Substitutions in a nanobody against Pellino

The target is Pellino from Plectus sambesii: MILEKLLRVYLACGHVQGKHEWGLKHGSATPKFKCPICMAESDRILQLMMGMESAFHLDSESLDYAFNPCGHVASLATVRYWSRIPLPHGTNSFHPVCPFCTSLLAIDKPFVRLIFQDHCYDD

The starting nanobody, numbered sequentially along its chain: QVQLVESGGGLVRPGGSLRLSCAASGSSFTPIMMGWYRQAPGKQRELVARIAIFGSASYADSVKGRFTISRDNAKNAVYLQMNSLKPEDTAVYYCNAILMRGPPEPYWGQGTQVTVSS

The two are predicted to dock like this:
Amino acid sequence: MILEKLLRVYLACGHVQGKHEWGLKHGSATPKFKCPICMAESDRILQLMMGMESAFHLDSESLDYAFNPCGHVASLATVRYWSRIPLPHGTNSFHPVCPFCTSLLAIDKPFVRLIFQDHCYDD
Amino acid sequence: QVQLVESGGGLVRPGGSLRLSCAASGSSFTPIMMGWYRQAPGKQRELVARIAIFGSASYADSVKGRFTISRDNAKNAVYLQMNSLKPEDTAVYYCNAILMRGPPEPYWGQGTQVTVSS
Repeated sequence: MILEKLLRVYLACGHVQGKHEWGLKHGSATPKFKCPICMAESDRILQLMMGMESAFHLDSESLDYAFNPCGHVASLATVRYWSRIPLPHGTNSFHPVCPFCTSLLAIDKPFVRLIFQDHCYDD
Repeated sequence: QVQLVESGGGLVRPGGSLRLSCAASGSSFTPIMMGWYRQAPGKQRELVARIAIFGSASYADSVKGRFTISRDNAKNAVYLQMNSLKPEDTAVYYCNAILMRGPPEPYWGQGTQVTVSS
């Protein structure tokens, strides 16, 4: 049986942690998430959705980015292309989407660079 | 060489239906994204519907509930079932596919005319 490992990223700094690395419990008086590595505060933590780009054999680049807000992991080339594609969304408007799920990407930060720790994860 | 071949356009009365088809020939790679866009005279090209490789789809508000996008990955094909057609749906409909064989490679069809008129 393959156990699912949950990886999350602090949106402000890009540091990736397992589920035990959460800086803020639900219902806390302080709604910010403090990164345990760099102490930067993030408004959000994204759960990473791994494996989608590699399943398509899309390129040989490192998968060091994730789309915001869906968390799908991708290469730099993929996140740059899909965050900058001028696809029409509605009449007289354009909005980029995630290629894997069609979610609308956040306007101010469509993706985040992932900073993995070599020995932080149980494998 | 990759080509998008569209079919299914034509003239139809209001309230009628059409089914558009498009296939990406000349590629062994399944497109990561396929979709339908339309452009009426004097207007900008606008999204009608798009569908990701595993079936997640999104629609323009103006067509929700009337149009359905689907795809067949074995044929690299995308379809648009258009029901309850209205005169304002009159446009050239374009098929779009994005292949990722390294950098993303977008392809567009030449378009098929849909005319909804009494």

All structures and binding effects described here are computed predictions rather than measurements.

What happens when the binder's Phe54, in CDR2, changes to Met? The substitution is predicted to be harmless but brings no gain, so the starting design remains the running best. Met lies against the target's helical Met52 and Phe56 just as Phe did, suggesting that a flexible hydrophobic chain can replace the ring.

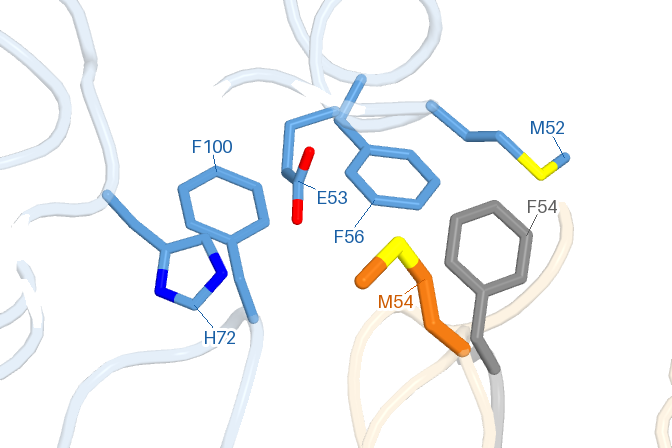
Phe54 to Met near target Met52 and Phe56, with the old side chain gray, the new one orange and target residues blue. Each close-up shows one of several predicted models, with close polar atoms joined by dashes; the text goes by what most predictions agree on, which may be fewer bonds.

What does Ser56 to Asn do in CDR2? Predicted affinity holds about level, and Ser stays. Both small polar residues touch the target's Cys101, and the amide finds no new partner.

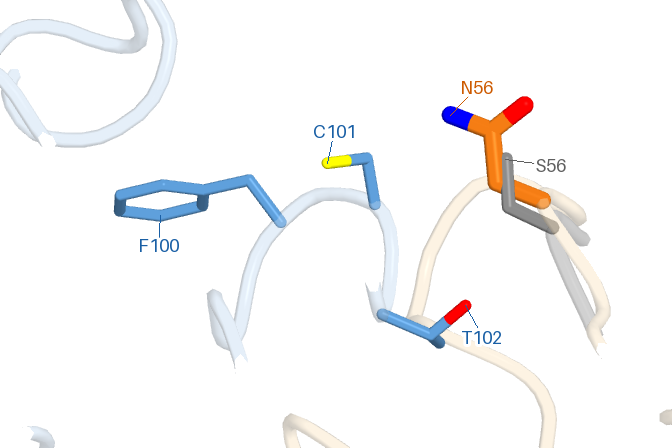
Ser56 to Asn beside target Phe100, Cys101 and Thr102.

How does Met33 to Tyr fare in CDR1? This design is far less likely to bind, by the model, and is dropped. Met fits against the target's Trp82, Pro99 and Thr102, whereas the Tyr variant has no reliable placement. A broad, rigid ring may be too much for this space.

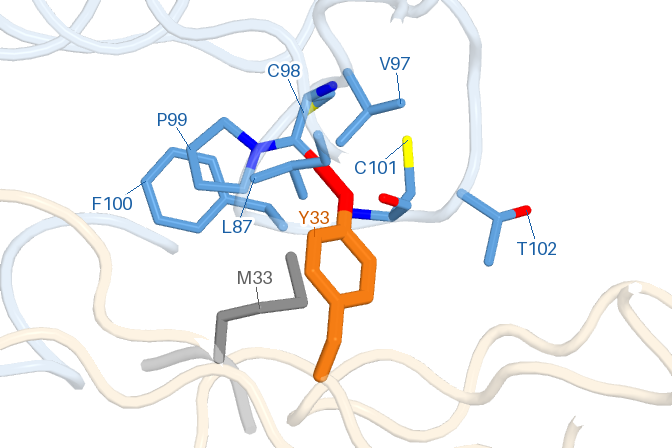
Met33 to Tyr near target Pro99 and Thr102.

What follows from Ile98 to Trp in CDR3? Predicted affinity rises, making this the running best. Ile touched only the target's Trp82, while the larger indole also reaches Ile85 and Phe94, probably filling a hydrophobic patch more fully. Binder Met100 gains a backbone hydrogen bond to target Trp82, although binder Pro104 leaves target Tyr81.

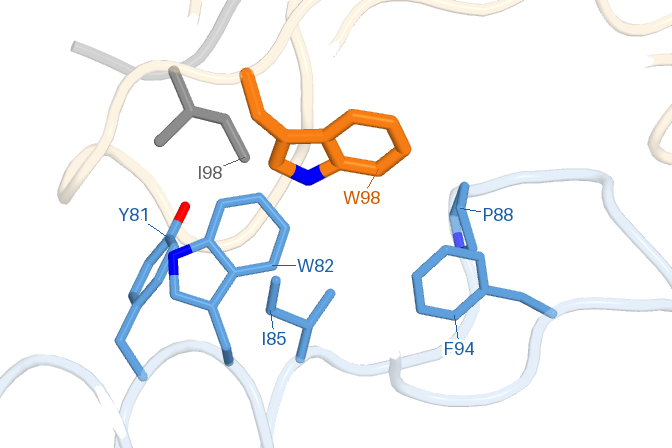
Ile98 to Trp among target Trp82, Ile85 and Phe94.

What if CDR3 takes Trp98 to Ala, Leu99 to Lys and Pro103 to Arg together? The combination is predicted to be very harmful and is discarded. No dependable complex emerges. Ala cannot cover the patch that Trp filled, a plausible cause, but the new positive charges and the loss of a stiffening proline could also matter.

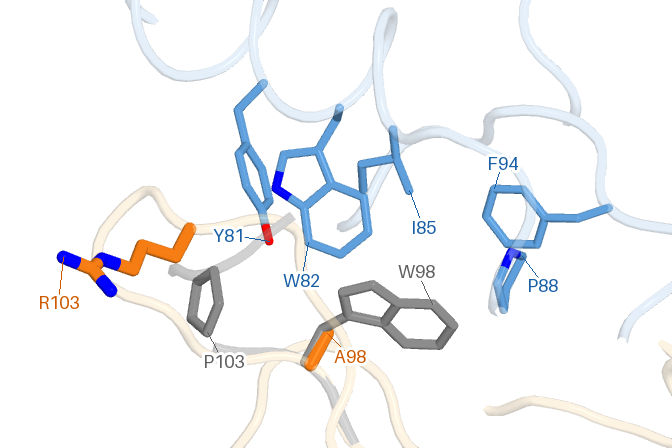
Trp98 to Ala and Pro103 to Arg, overlaid on the earlier pose, near target Tyr81, Trp82 and Phe94.

How do Trp98 to Met, Arg101 to Asp and Pro103 to Val work out in CDR3? Predicted affinity falls sharply, and the running best stands. Binder Arg101 had a salt bridge to target Glu53 and a hydrogen bond to target Ser75. Asp might be repelled there, but with several changes and no trustworthy pose, the cause stays open.

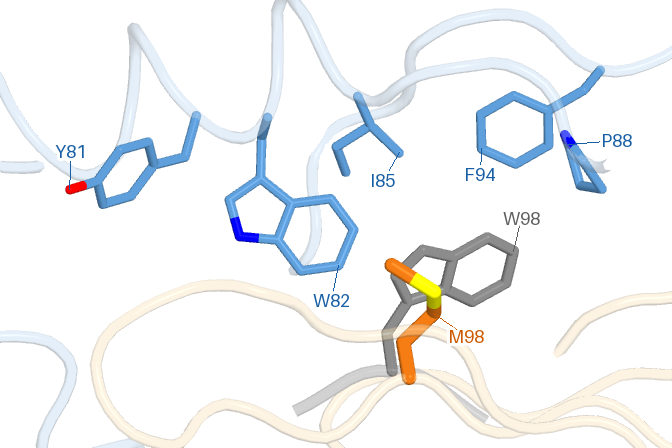
Trp98 to Met near target Trp82, Ile85 and Phe94.

What comes of Ile32 to Arg in CDR1, with Ser56 to Thr and Arg101 to Lys? The design is less likely to bind, by the model, and is not kept. Arg32 hydrogen-bonds to the backbone of target Phe56 but lacks Ile's contacts with target Pro99 and Phe100. Thr56 still touches target Cys101. Lys101 keeps the positive charge yet holds no stable contact, so Arg's reach and hydrogen bonding may matter, though this design cannot isolate that.

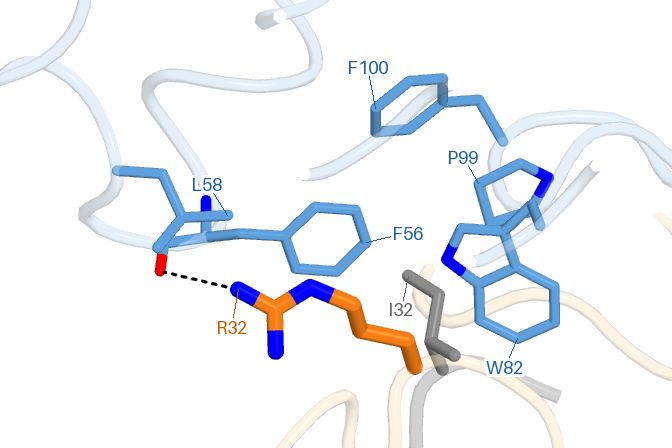
Ile32 to Arg near target Phe56, Leu58 and Trp82.

What about Arg50 to Asp and Ile51 to Val in CDR2, plus Arg101 to Tyr? These substitutions are predicted to be strongly harmful, and none is retained. The model cannot place this binder with confidence. Tyr cannot form the salt bridge to target Glu53, and Asp may be too short and polar to replace Arg50 against target Val97. Either could contribute.

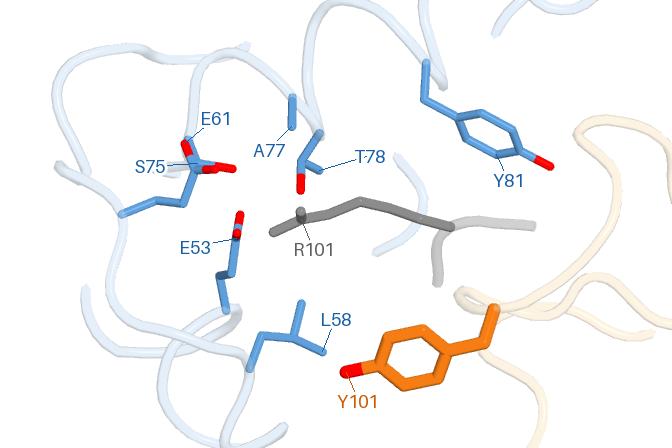
Arg101 to Tyr, overlaid on the earlier pose, near target Glu53, Ser75 and Ala77.

What is the effect of Ser56 to Tyr? Predicted affinity is essentially unchanged, so Ser is retained. The ring touches the same target Cys101, while binder Leu47 loses a backbone hydrogen bond to target Ser93. Position 56 seems to have room for bulk without rewarding it.

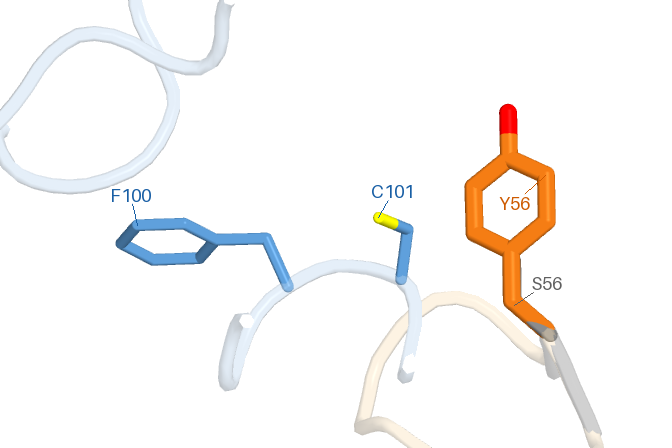
Ser56 to Tyr beside target Phe100 and Cys101.

How does the binder respond to Gly102 to Phe in CDR3? Predicted affinity falls, and Gly stays. Gly only grazed target Tyr81. Phe reaches target Ala77, but binder Arg101 loses that contact, and binder Met100 loses both its hydrogen bond to target Trp82 and its contact with target Phe100. The loop may need glycine's backbone freedom to seat itself.

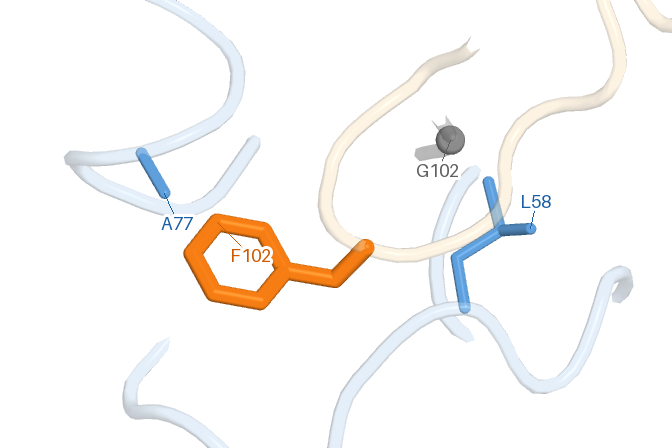
Gly102 to Phe near target Leu58 and Ala77, with the old binder overlaid on the new pose.

What does Ile51 to Trp bring to CDR2? It is predicted to be severely harmful and is set aside. Ile hardly meets the target, just brushing Thr102, and the variant yields no credible complex, so contacts do not explain the result. This position usually points into a nanobody's core, where Trp could distort the loop.

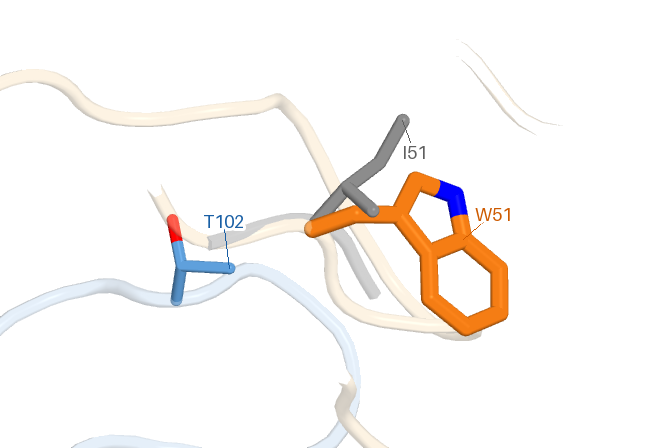
Ile51 to Trp, overlaid on the earlier pose, near target Thr102.

What happens with Ile32 to Ala? The design is more likely to bind, by the model, and becomes the running best. Ile touched target Phe56, Trp82, Pro99 and Phe100, and Ala keeps only Phe56. However, binder Met100 now reaches target Pro99, and binder Arg50 regains target Thr102. A smaller side chain perhaps lets other residues settle closer.

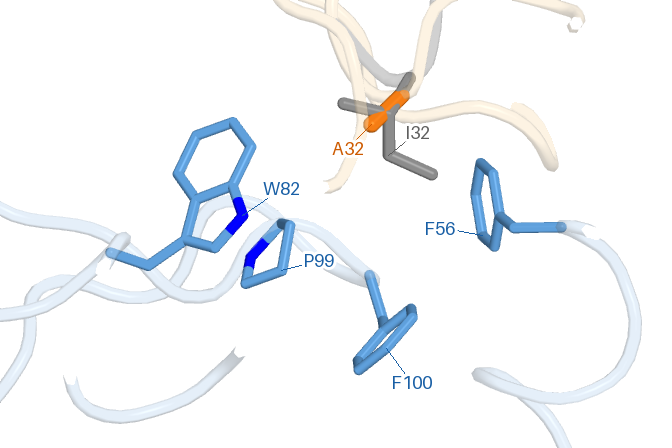
Ile32 to Ala near target Phe56, Trp82, Pro99 and Phe100.

How does Gly102 to Phe behave with Ala32 in place? It is again predicted to be harmful, and the running best holds. Gly skimmed target Tyr81, while Phe finds no lasting partner. The binder's framework also shifts, gaining target Pro88 but losing contacts with Thr91 and Asn92 and a backbone hydrogen bond to Gly90. This too fits a loop that prefers glycine.

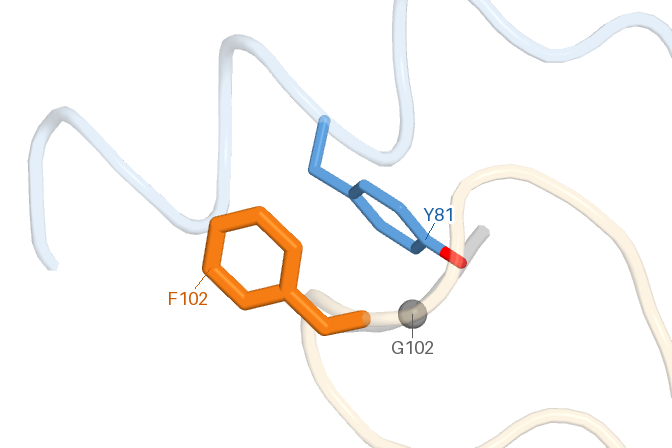
Gly102 to Phe near target Tyr81.

What results from Arg50 to Tyr, Ile51 to Leu and Gly102 to Arg? Predicted affinity falls steeply, and all are left behind. Arg50 had rested on target Val97 and Thr102, and no convincing pose remains. Positions 51 and 102 have each appeared sensitive when changed alone, so Tyr50 cannot be singled out.

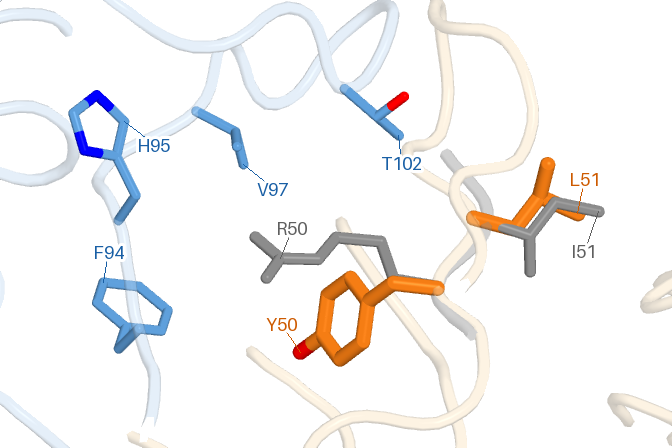
Arg50 to Tyr and Ile51 to Leu, overlaid on the earlier pose, near target Val97 and Thr102.

Where do Phe54 to Asn, Ser56 to Thr and Leu99 to Ile lead? The binder is much less likely to bind, by the model, so they are not adopted. Its placement becomes uncertain. Since Met served at position 54, putting polar Asn against target Met52 is a reasonable suspect, though branched Ile99 could also disturb CDR3.

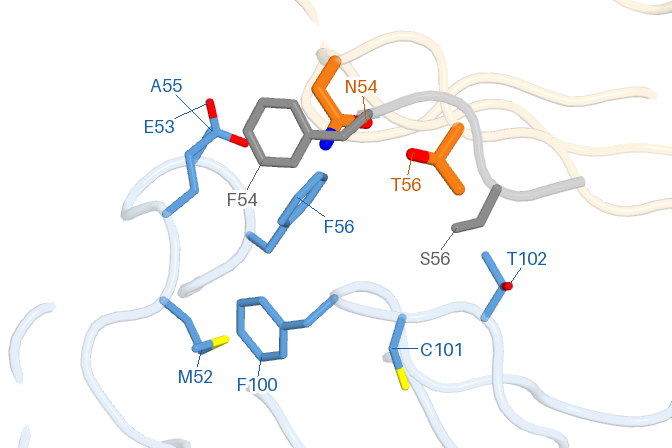
Phe54 to Asn and Ser56 to Thr near target Met52, Phe56 and Cys101.

What do Met33 to Leu, Met100 to Leu and Pro103 to Glu do together? They are predicted to be helpful, and the design becomes the running best. Leu100 keeps Met's contacts with target Phe56, Leu58, Pro99 and Phe100, preserves the hydrogen bond to Trp82, and adds Glu53 and Thr78. Leu33 retains only target Trp82, and Glu103 maintains Pro's backbone hydrogen bond to target Tyr81. A snugger fit at position 100 may be the reason, but the credit belongs to the set.

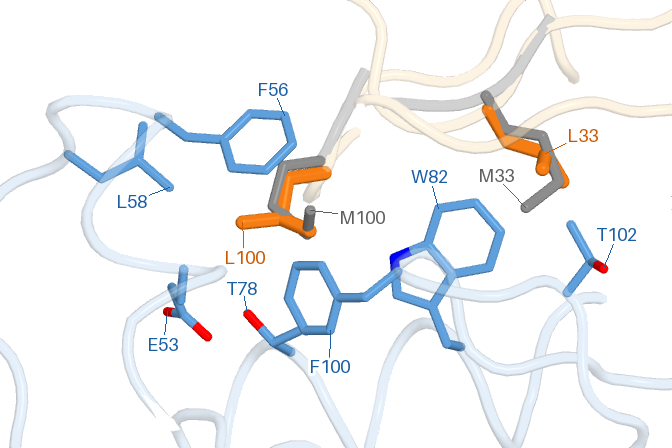
Met100 to Leu and Met33 to Leu near target Phe56, Leu58, Thr78 and Trp82.

What is the outcome of Phe54 to Ile, Leu100 to Met and Pro106 to Tyr? Predicted affinity falls a long way, with no reliable pose, and the running best is unchanged. Met100 was accommodated earlier, which shifts suspicion toward Ile54, replacing a ring against target Met52 and Ala55, or Tyr106, replacing a compact CDR3 proline against target Pro88.

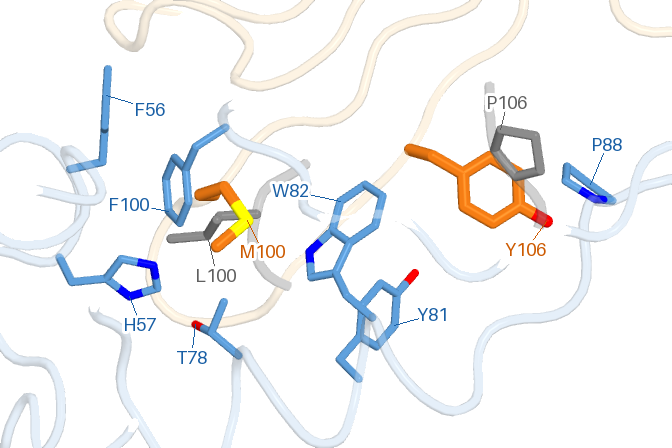
Leu100 to Met and Pro106 to Tyr near target Phe56, Trp82 and Pro88.

How does Glu105 to Tyr turn out in CDR3? The substitution is predicted to be harmful, so Glu stays. Glu lay against target Pro88 and His89, hydrogen-bonding to both the backbone and the side chain of His89. Tyr merely brushes target Tyr81, and binder Tyr37 and Gln44 lose target Thr91. The carboxylate probably helps anchor this target loop.

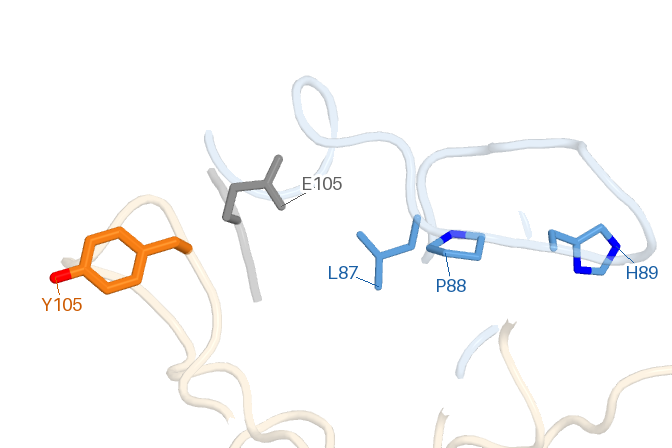
Glu105 to Tyr near target Leu87, Pro88 and His89.

The best design overall carries Ile32 to Ala, Met33 to Leu, Ile98 to Trp, Met100 to Leu and Pro103 to Glu. Its predicted affinity is far above that of the start, and its modelled interface is moderately confident.

Its sequence is: QVQLVESGGGLVRPGGSLRLSCAASGSSFTPALMGWYRQAPGKQRELVARIAIFGSASYADSVKGRFTISRDNAKNAVYLQMNSLKPEDTAVYYCNAWLLRGEPEPYWGQGTQVTVSS

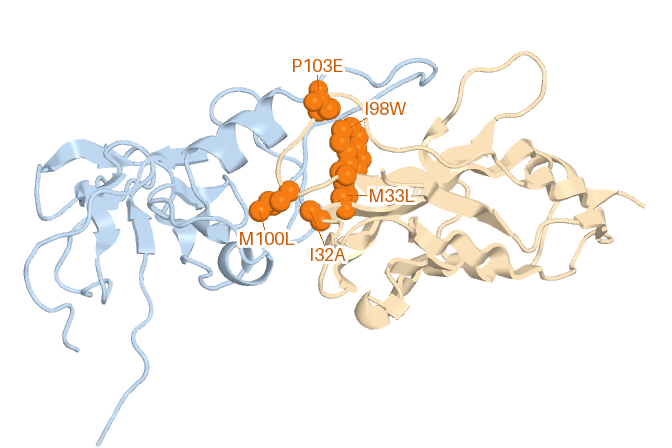
The final complex, with the target pale blue, the binder pale orange and side chains that differ from the start as orange spheres.

For this target, the predictions favor a CDR3 that combines hydrophobic packing with polar anchors. Binder position 98 suits a large aromatic against target Trp82, Ile85 and Phe94, and position 100 suits an aliphatic chain such as Leu among target Phe56, Leu58, Pro99 and Phe100. Binder Arg101 pairs with target Glu53 and Glu61, though it was never changed alone, and binder Glu105 holds target His89. Framework Tyr37, Gln44 and Arg45 add support along the target loop around Thr91.

Elsewhere in the binder, the predictions favor small Ala at 32, Met or Leu at 33 and a hydrophobic residue such as Phe or Met at 54, while position 56 is tolerant. They argue against bulky rings at 33, 51 and 102, and against giving up the polar anchors at 101 and 105.